# Design review: a nanobody against a Bradyrhizobium response regulator

The target was a response regulator from an unclassified Bradyrhizobium, possibly just one domain of it, and the binder was a 117-residue nanobody.

Target sequence: MGQGTPIAPTNPLAGKRILIVEDEYFLADDLADEFRRLGADVIGPVSEVVEAQKALQLGRPIDAALLDINLRSEMIFPFARALRERDIFFIFTTGYDKTSIRPEFADVPLWEKPLDIRAFTKGVAELLKGR

Starting nanobody: QVQLAESGGGLVQPGGSLRLSCSASGGTSGLYYMGWYRQAPGKQRELVASIQLVGSGITNYADSVKGRFTISRDNVEKRVYLEMNNLKPEDTAVYYCNAKRIRSQYWGQGTQVTVSS

The predicted pose of the binder on its target:
Amino acid sequence: MGQGTPIAPTNPLAGKRILIVEDEYFLADDLADEFRRLGADVIGPVSEVVEAQKALQLGRPIDAALLDINLRSEMIFPFARALRERDIFFIFTTGYDKTSIRPEFADVPLWEKPLDIRAFTKGVAELLKGR
Amino acid sequence: QVQLAESGGGLVQPGGSLRLSCSASGGTSGLYYMGWYRQAPGKQRELVASIQLVGSGITNYADSVKGRFTISRDNVEKRVYLEMNNLKPEDTAVYYCNAKRIRSQYWGQGTQVTVSS
Repeated sequence: MGQGTPIAPTNPLAGKRILIVEDEYFLADDLADEFRRLGADVIGPVSEVVEAQKALQLGRPIDAALLDINLRSEMIFPFARALRERDIFFIFTTGYDKTSIRPEFADVPLWEKPLDIRAFTKGVAELLKGR
Repeated sequence: QVQLAESGGGLVQPGGSLRLSCSASGGTSGLYYMGWYRQAPGKQRELVASIQLVGSGITNYADSVKGRFTISRDNVEKRVYLEMNNLKPEDTAVYYCNAKRIRSQYWGQGTQVTVSS
């Protein structure tokens, strides 16, 4: 007996848990707000890898992680490897003057800052749509 | 199912040039990465060049080909190219196109590049 509502907003990230690792406060806040608007459950955002590691160790399901490659710690790369070992999808964001991407991560989706928040979150939603 | 078709391989003299092409067909929605890999006899497959299909389209190259090879994509068609200049005998290999979607990847059947006098 279900009747669909004729017009309802699409929540393309409903049921998805998104971890955000980003130390720029306003960007992190804007990203979290937009992902929530698309239906996602946002883990964090967190500004340091240690906080992200705690979230991962708690065993919470993570459908995708957004990792700022320019975080002030080289620990972002060991963290990315930990995500890969757990088969957790992740993407990188990077500053305008990006450094060379290690060959190890050449196949990871990468967006350059500054981000168009809506276009970026829609792009991530499209990647996750196949899952 | 994504299908990848490579073309442009062949026999060329040292110092010569070739252009490889890879076209993607089938359900190509959600592809975020395309790249060229190569495998020479007795060696493991190695990344040659890659291009992001998302974001700003960032490219990556193996150190051994930087300055000689260029990867690009056709914005109108689902196609990537590898321009190979100043070819050396060490570039002799089967070149494979690769494409990736979340949790899936696809390979072409390969095209032979032989650099010999």

All structures and binding effects were predicted by computer, not measured. Residues are numbered sequentially along each chain rather than by an antibody scheme.

At the start, CDR2 lay along the target's Leu110–Glu112 strand and the preceding loop. CDR1 covered target Ala106, Asp107, Pro109 and Leu127, framework Asn60 touched target Ala106, and CDR3 reached target Asp87, Phe89, Asp107 and Arg131. Each variant was made from, and compared with, its parent, the best design at that point.

## The Pro109 surface and the adjoining strand

The change p.Tyr32Asn replaced a CDR1 ring that rested on target Pro109 and Leu127 and hydrogen-bonded to the Asp107 backbone. Binding was expected to fall sharply relative to the parent. No reliable pose emerged, perhaps because a short amide could not cover this nonpolar patch.

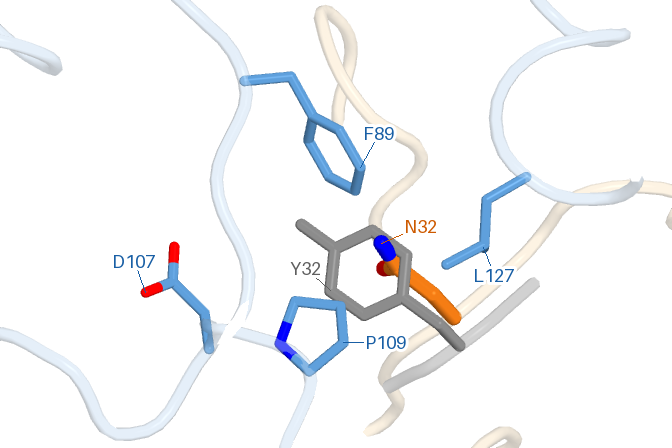
The p.Tyr32Asn site, with the old side chain gray, the new one orange, and target Phe89, Asp107, Pro109 and Leu127 blue. In every panel, a dashed line is a polar contact in that particular model; some don't hold up in repeat predictions, and the text doesn't count them.

In CDR2, p.Gly55Thr was paired with p.Ser56Glu. Gly55 had grazed target Leu110 and Trp111, and Ser56 had hydrogen-bonded to target Glu112. With these changes, binding would probably be severely compromised. The pose was uncertain; crowding at position 55 or repulsion between the glutamates could have been responsible.

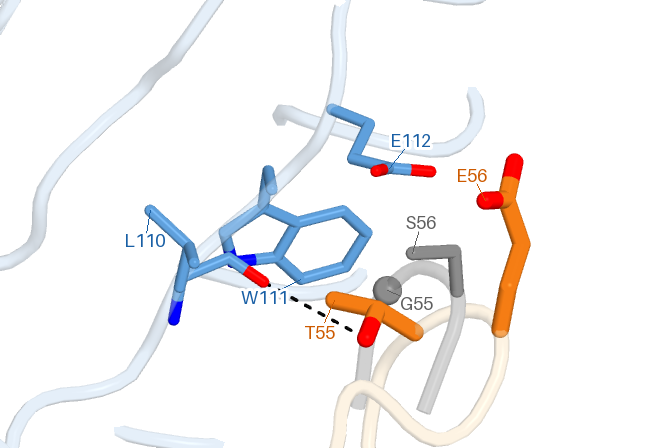
The p.Gly55Thr and p.Ser56Glu changes with target Leu110, Trp111 and Glu112.

Next, p.Tyr32Trp and p.Ser56Leu enlarged the ring on target Pro109 and removed the hydroxyl bonded to target Glu112. Predicted affinity was much poorer. The complex could not be modelled with confidence, and either added bulk or lost hydrogen bonding might have been the cause.

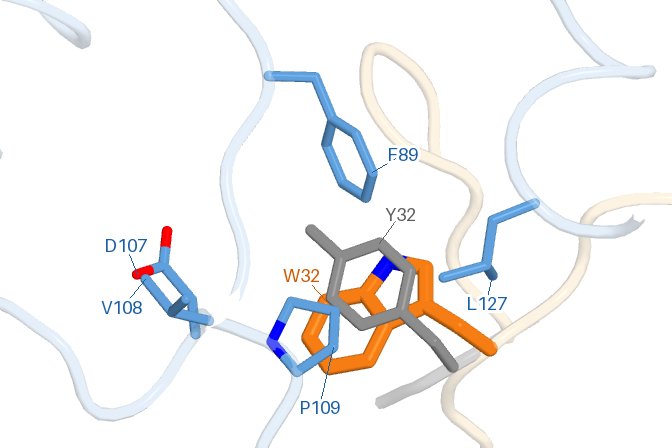
The p.Tyr32Trp change with target Phe89, Asp107, Pro109 and Leu127.

The pair p.Gly55Arg and p.Ile102Leu altered the glycine beside the target strand and a CDR3 residue lying against target Phe89 and Arg131. The parent was predicted to remain by far the better binder. No dependable pose was found. Arginine was the more drastic substitution, but its effect was not isolated.

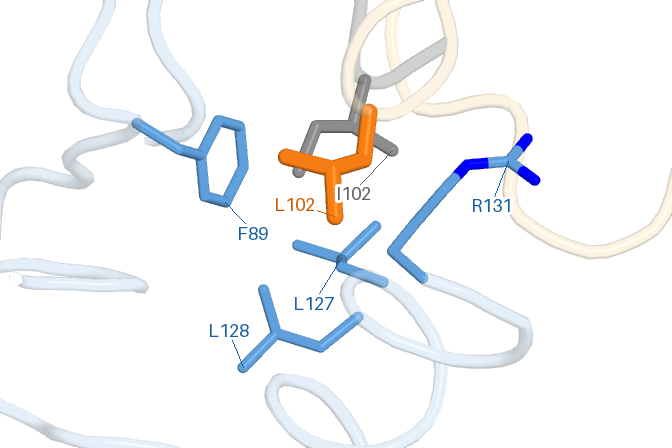
The p.Ile102Leu change with target Phe89, Leu127, Leu128 and Arg131.

On its own, p.Gly55Ala added a methyl where glycine had skimmed target Leu110 and Trp111. The computed verdict was destabilizing for binding. Alanine only brushed Trp111, while binder Ser56 traded its hydrogen bond with target Glu112 for one to the Leu110 backbone. The loop may have needed glycine's small size or backbone freedom, consistent with the threonine and arginine variants.

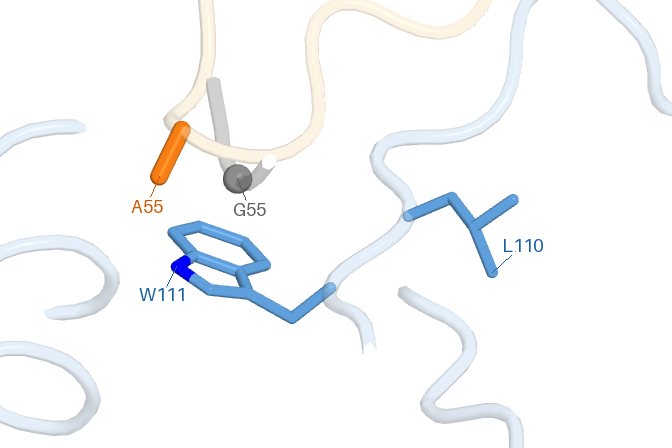
The p.Gly55Ala change with target Leu110 and Trp111.

Also in CDR2, p.Ser50Tyr and p.Val54Asn replaced a serine that scarcely reached target Ala106 and a valine packed against target Pro109 and Trp111. The pair was expected to weaken binding greatly. With no trustworthy pose, an oversized ring and lost nonpolar packing both remained possible explanations.

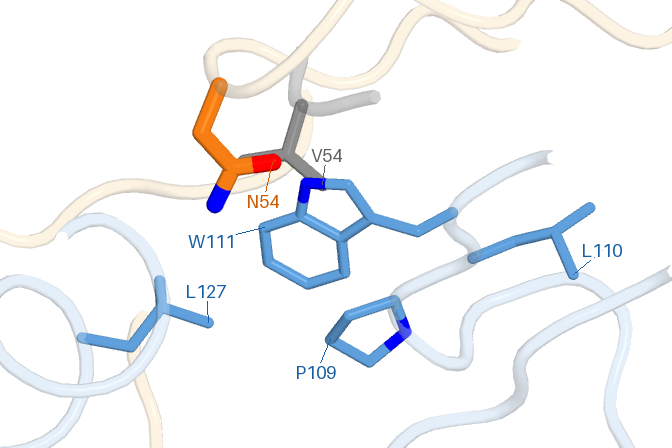
The p.Val54Asn change with target Pro109, Leu110, Trp111 and Leu127.

## The Ala106–Pro109 loop and the C-terminal end

One variant combined p.Gly30Arg in CDR1 with p.Gln52Leu in CDR2. Gly30 had lightly touched target Leu127, while Gln52 had lain on target Pro109 and hydrogen-bonded to the Val108 and Leu110 backbone. Binding was expected to increase, and this became the parent. Arg30 packed on target Lys129 and bonded to its backbone, despite the nearby like charge of target Arg131. Leu52 covered target Asp107 through Leu110, binder Val54 reached target Leu127, and Ser56 switched its bonding from target Glu112 to the Leu110 backbone. Broader packing may have outweighed the lost hydrogen bonds, though neither change could be credited alone.

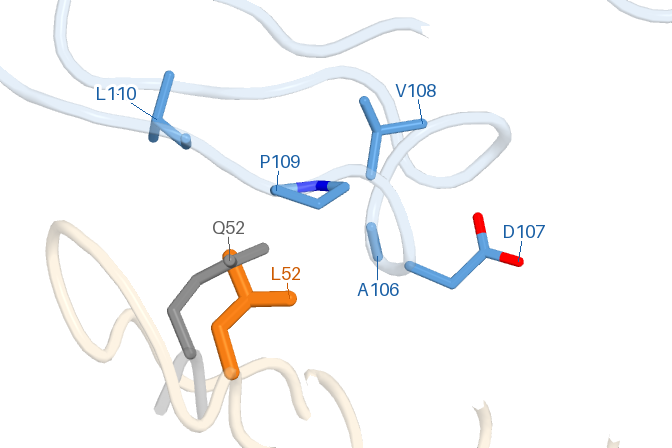
The p.Gln52Leu change with target Ala106 through Leu110.

The changes p.Val54Glu and p.Ile58Val affected CDR2 side chains resting, respectively, on target Pro109, Trp111 and Leu127 and on target Leu110. Binding would probably be badly impaired. No convincing pose resulted. Burying a charge among nonpolar residues was a plausible cost, as was shortening Ile58.

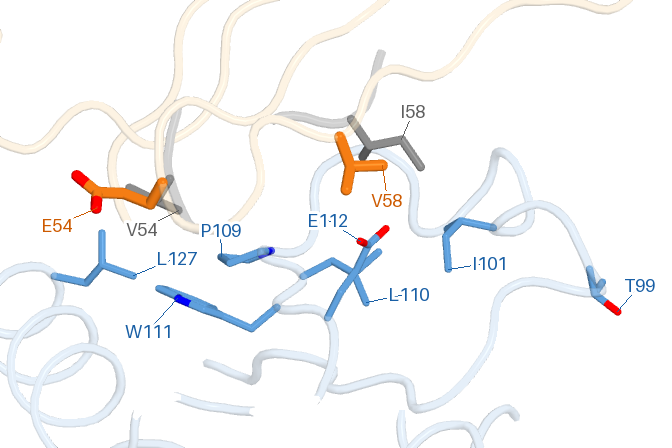
The p.Val54Glu and p.Ile58Val changes with target Pro109, Leu110, Trp111, Glu112 and Leu127.

## CDR3 beside Phe89 and Asp87

In CDR3, p.Ile102Tyr accompanied p.Arg103Lys. Ile102 had contacted target Phe89, Leu127, Leu128 and Arg131, and Arg103 had formed a salt bridge and a backbone hydrogen bond with target Asp87. Predicted affinity improved, and both changes were kept. Tyr102 packed on target Phe89 and Leu128 and hydrogen-bonded to the Asp63 backbone. Lys103 retained the bond to the Asp87 backbone without the salt bridge. A ring with a polar tip may have suited this nonpolar patch edged by exposed backbone.

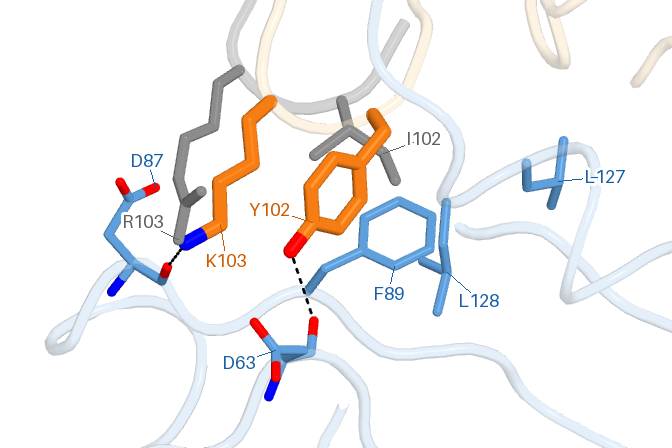
The p.Ile102Tyr and p.Arg103Lys changes with target Asp63, Asp87, Phe89, Leu127 and Leu128.

## The Asp107 region and the CDR1 edge

The pair p.Tyr33His and p.Ser50Tyr altered a CDR1 ring lying on target Ala106 and Asp107 and the serine just reaching Ala106. The parent was expected to outperform this variant by a wide margin. As in the earlier Tyr50 variant, the pose was unresolved, suggesting limited room there, although histidine might also have contributed.

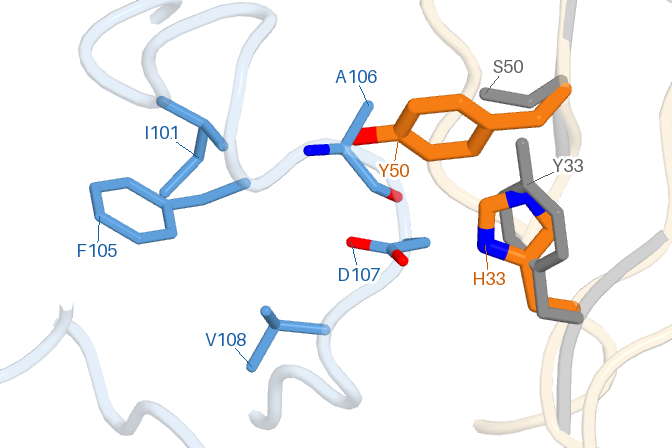
The p.Ser50Tyr and p.Tyr33His variant laid onto the parent's pose, with target Phe105, Ala106, Asp107 and Val108.

The single change p.Ser29Val fell at a CDR1 position with no persistent target contact. It was computed to stabilize binding and was carried forward. Val29 made no steady contact either, but binder Arg30 shifted from target Lys129 to Leu127, and binder Arg101 gained a hydrogen bond to the target Lys129 backbone. An effect on loop shape was possible, but the contacts did not establish a cause.

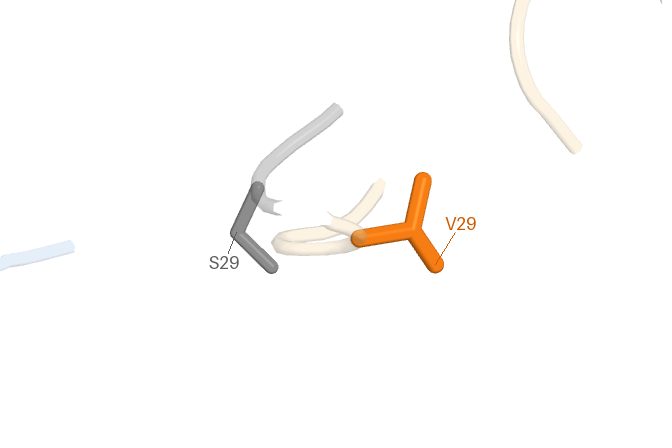
The p.Ser29Val site, with the old binder laid onto the new pose and no target residue close enough to draw.

Then p.Tyr33Phe and p.Lys103Thr changed the ring on target Asp107 and the lysine bonded to the target Asp87 backbone. They were expected to weaken binding. Phe33 packed on target Ala106 and Asp107, whereas Thr103 only skimmed target Asp87 and Phe89. Threonine was probably too short to keep the hydrogen bond, though losing the tyrosine hydroxyl could also have mattered.

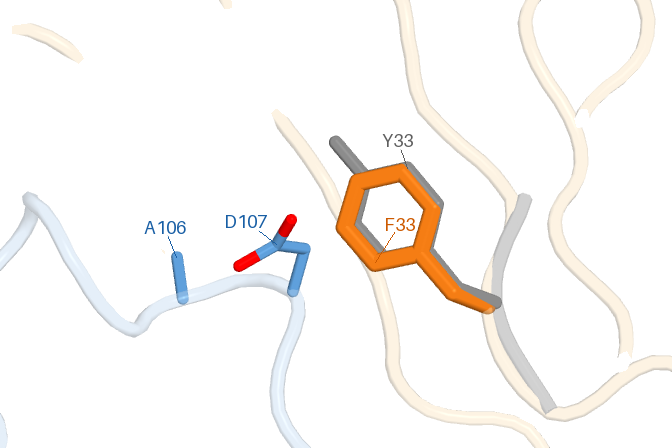
The p.Tyr33Phe change with target Ala106 and Asp107.

Another variant joined p.Tyr33Phe, on target Asp107, with p.Leu52Tyr, where leucine had spanned target Asp107 through Leu110. Binding was expected to drop steeply. Both rings kept that packing, and Tyr52 added hydrogen bonds to the target Ala106 and Val108 backbone. However, Ser56 lost its bonds to the target Leu110 backbone and bonded to Glu112, and Arg30 left target Leu127. The larger ring may have displaced CDR2, but Phe33 was never tested alone.

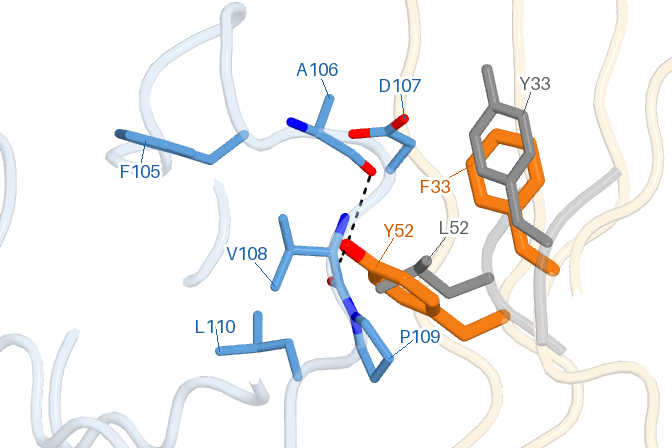
The p.Leu52Tyr and p.Tyr33Phe changes with target Phe105 through Leu110.

## The Leu110 backbone and neighboring contacts

The change p.Val54Thr, at a residue packed on target Trp111 and Leu127, came with p.Ser104Ala, at a CDR3 position without steady contact. Binding would probably be improved, and this variant became the parent. Thr54 stayed on Trp111 and hydrogen-bonded to the target Leu110 backbone. Gly55 took over from Ser56 in backbone pairing with Leu110, Ser56's backbone bonded to target Glu112, and Arg30 reached target Glu126. Unlike asparagine or glutamate, threonine offered a polar group within valine's branched shape, which may have suited the strand edge. Ala104 made no steady contact, but an indirect contribution remained possible.

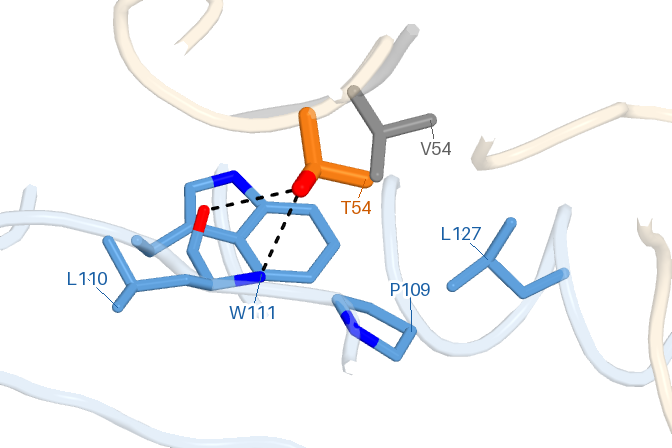
The p.Val54Thr change with target Pro109, Leu110, Trp111 and Leu127.

The pair p.Arg30Ser and p.Leu52Gln replaced the arginine lying on target Glu126 and Leu127 and the leucine on target Asp107 and Val108. Predicted affinity was greatly reduced. Ser30 made only glancing contacts. The restored Gln52 bonded to the target Ala106, Val108 and Leu110 backbone, but Gly55 lost its pairing with Leu110. Reduced CDR1 packing or competition for the strand edge could have explained the decline.

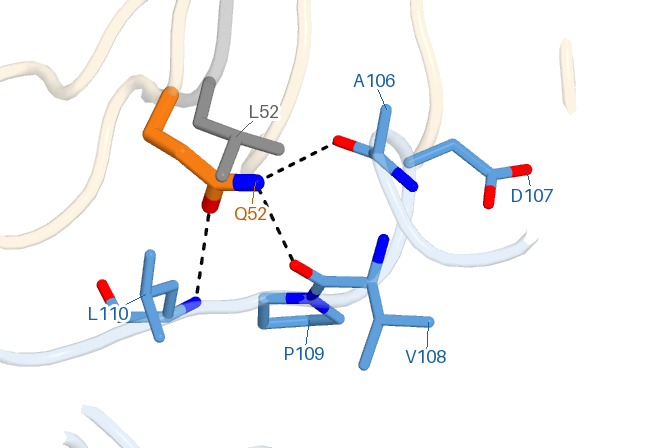
The p.Leu52Gln change with target Ala106 through Leu110.

In CDR3, p.Lys100His replaced a lysine that packed on target Asp107 and formed a salt bridge with it. The parent was predicted to remain the better binder. His100 kept the packing without the salt bridge, presumably because histidine is shorter and mostly uncharged.

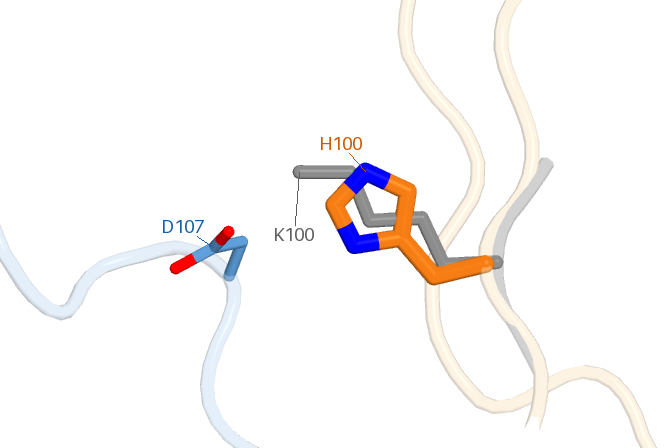
The p.Lys100His change with target Asp107.

## The final design and what the target favored

The best design carried p.Ser29Val, p.Gly30Arg, p.Gln52Leu, p.Val54Thr, p.Ile102Tyr, p.Arg103Lys and p.Ser104Ala. It was predicted to bind far better than the starting nanobody, with a confidently modelled interface.

Final sequence: QVQLAESGGGLVQPGGSLRLSCSASGGTVRLYYMGWYRQAPGKQRELVASILLTGSGITNYADSVKGRFTISRDNVEKRVYLEMNNLKPEDTAVYYCNAKRYKAQYWGQGTQVTVSS

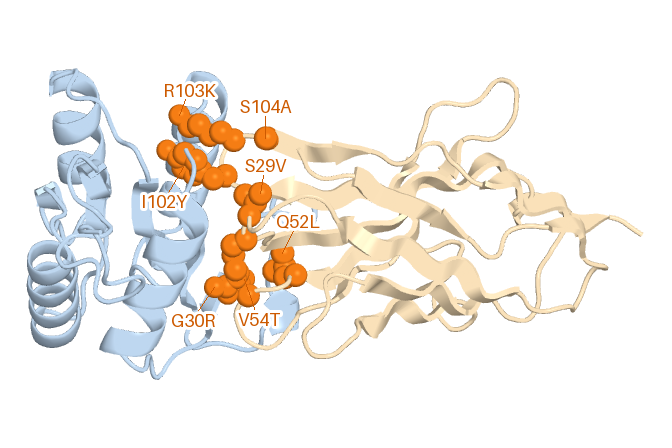
The whole final complex, with the target pale blue, the binder pale orange, and side chains that differ from the start as orange spheres.

The predictions favored a compact CDR2 along the target's Leu110–Glu112 strand: a small branched residue at binder position 54, glycine at 55 for backbone pairing, serine at 56 beside target Glu112, and isoleucine at 58 on target Lys98 and Leu110. They also favored binder Leu52 and Tyr33 against the Asp107 loop, Tyr32 over target Phe89, Pro109 and Leu127, and a long Arg30 along target Glu126 and Leu127, with Val29 beside it. In CDR3, the preferred set was Lys100 paired with target Asp107, Tyr102 on target Phe89 and Leu128, and Lys103 reaching the target Asp87 backbone.

Single changes argued against asparagine at binder position 32, histidine at 100 and even alanine at 55. Paired changes argued less directly against tyrosine at 50 or 52, replacing Tyr33, acidic residues at 54 or 56, and short side chains at 30 or 103. Extra hydrogen bonds from position 52 were not favored when CDR2 also lost its backbone pairing with target Leu110.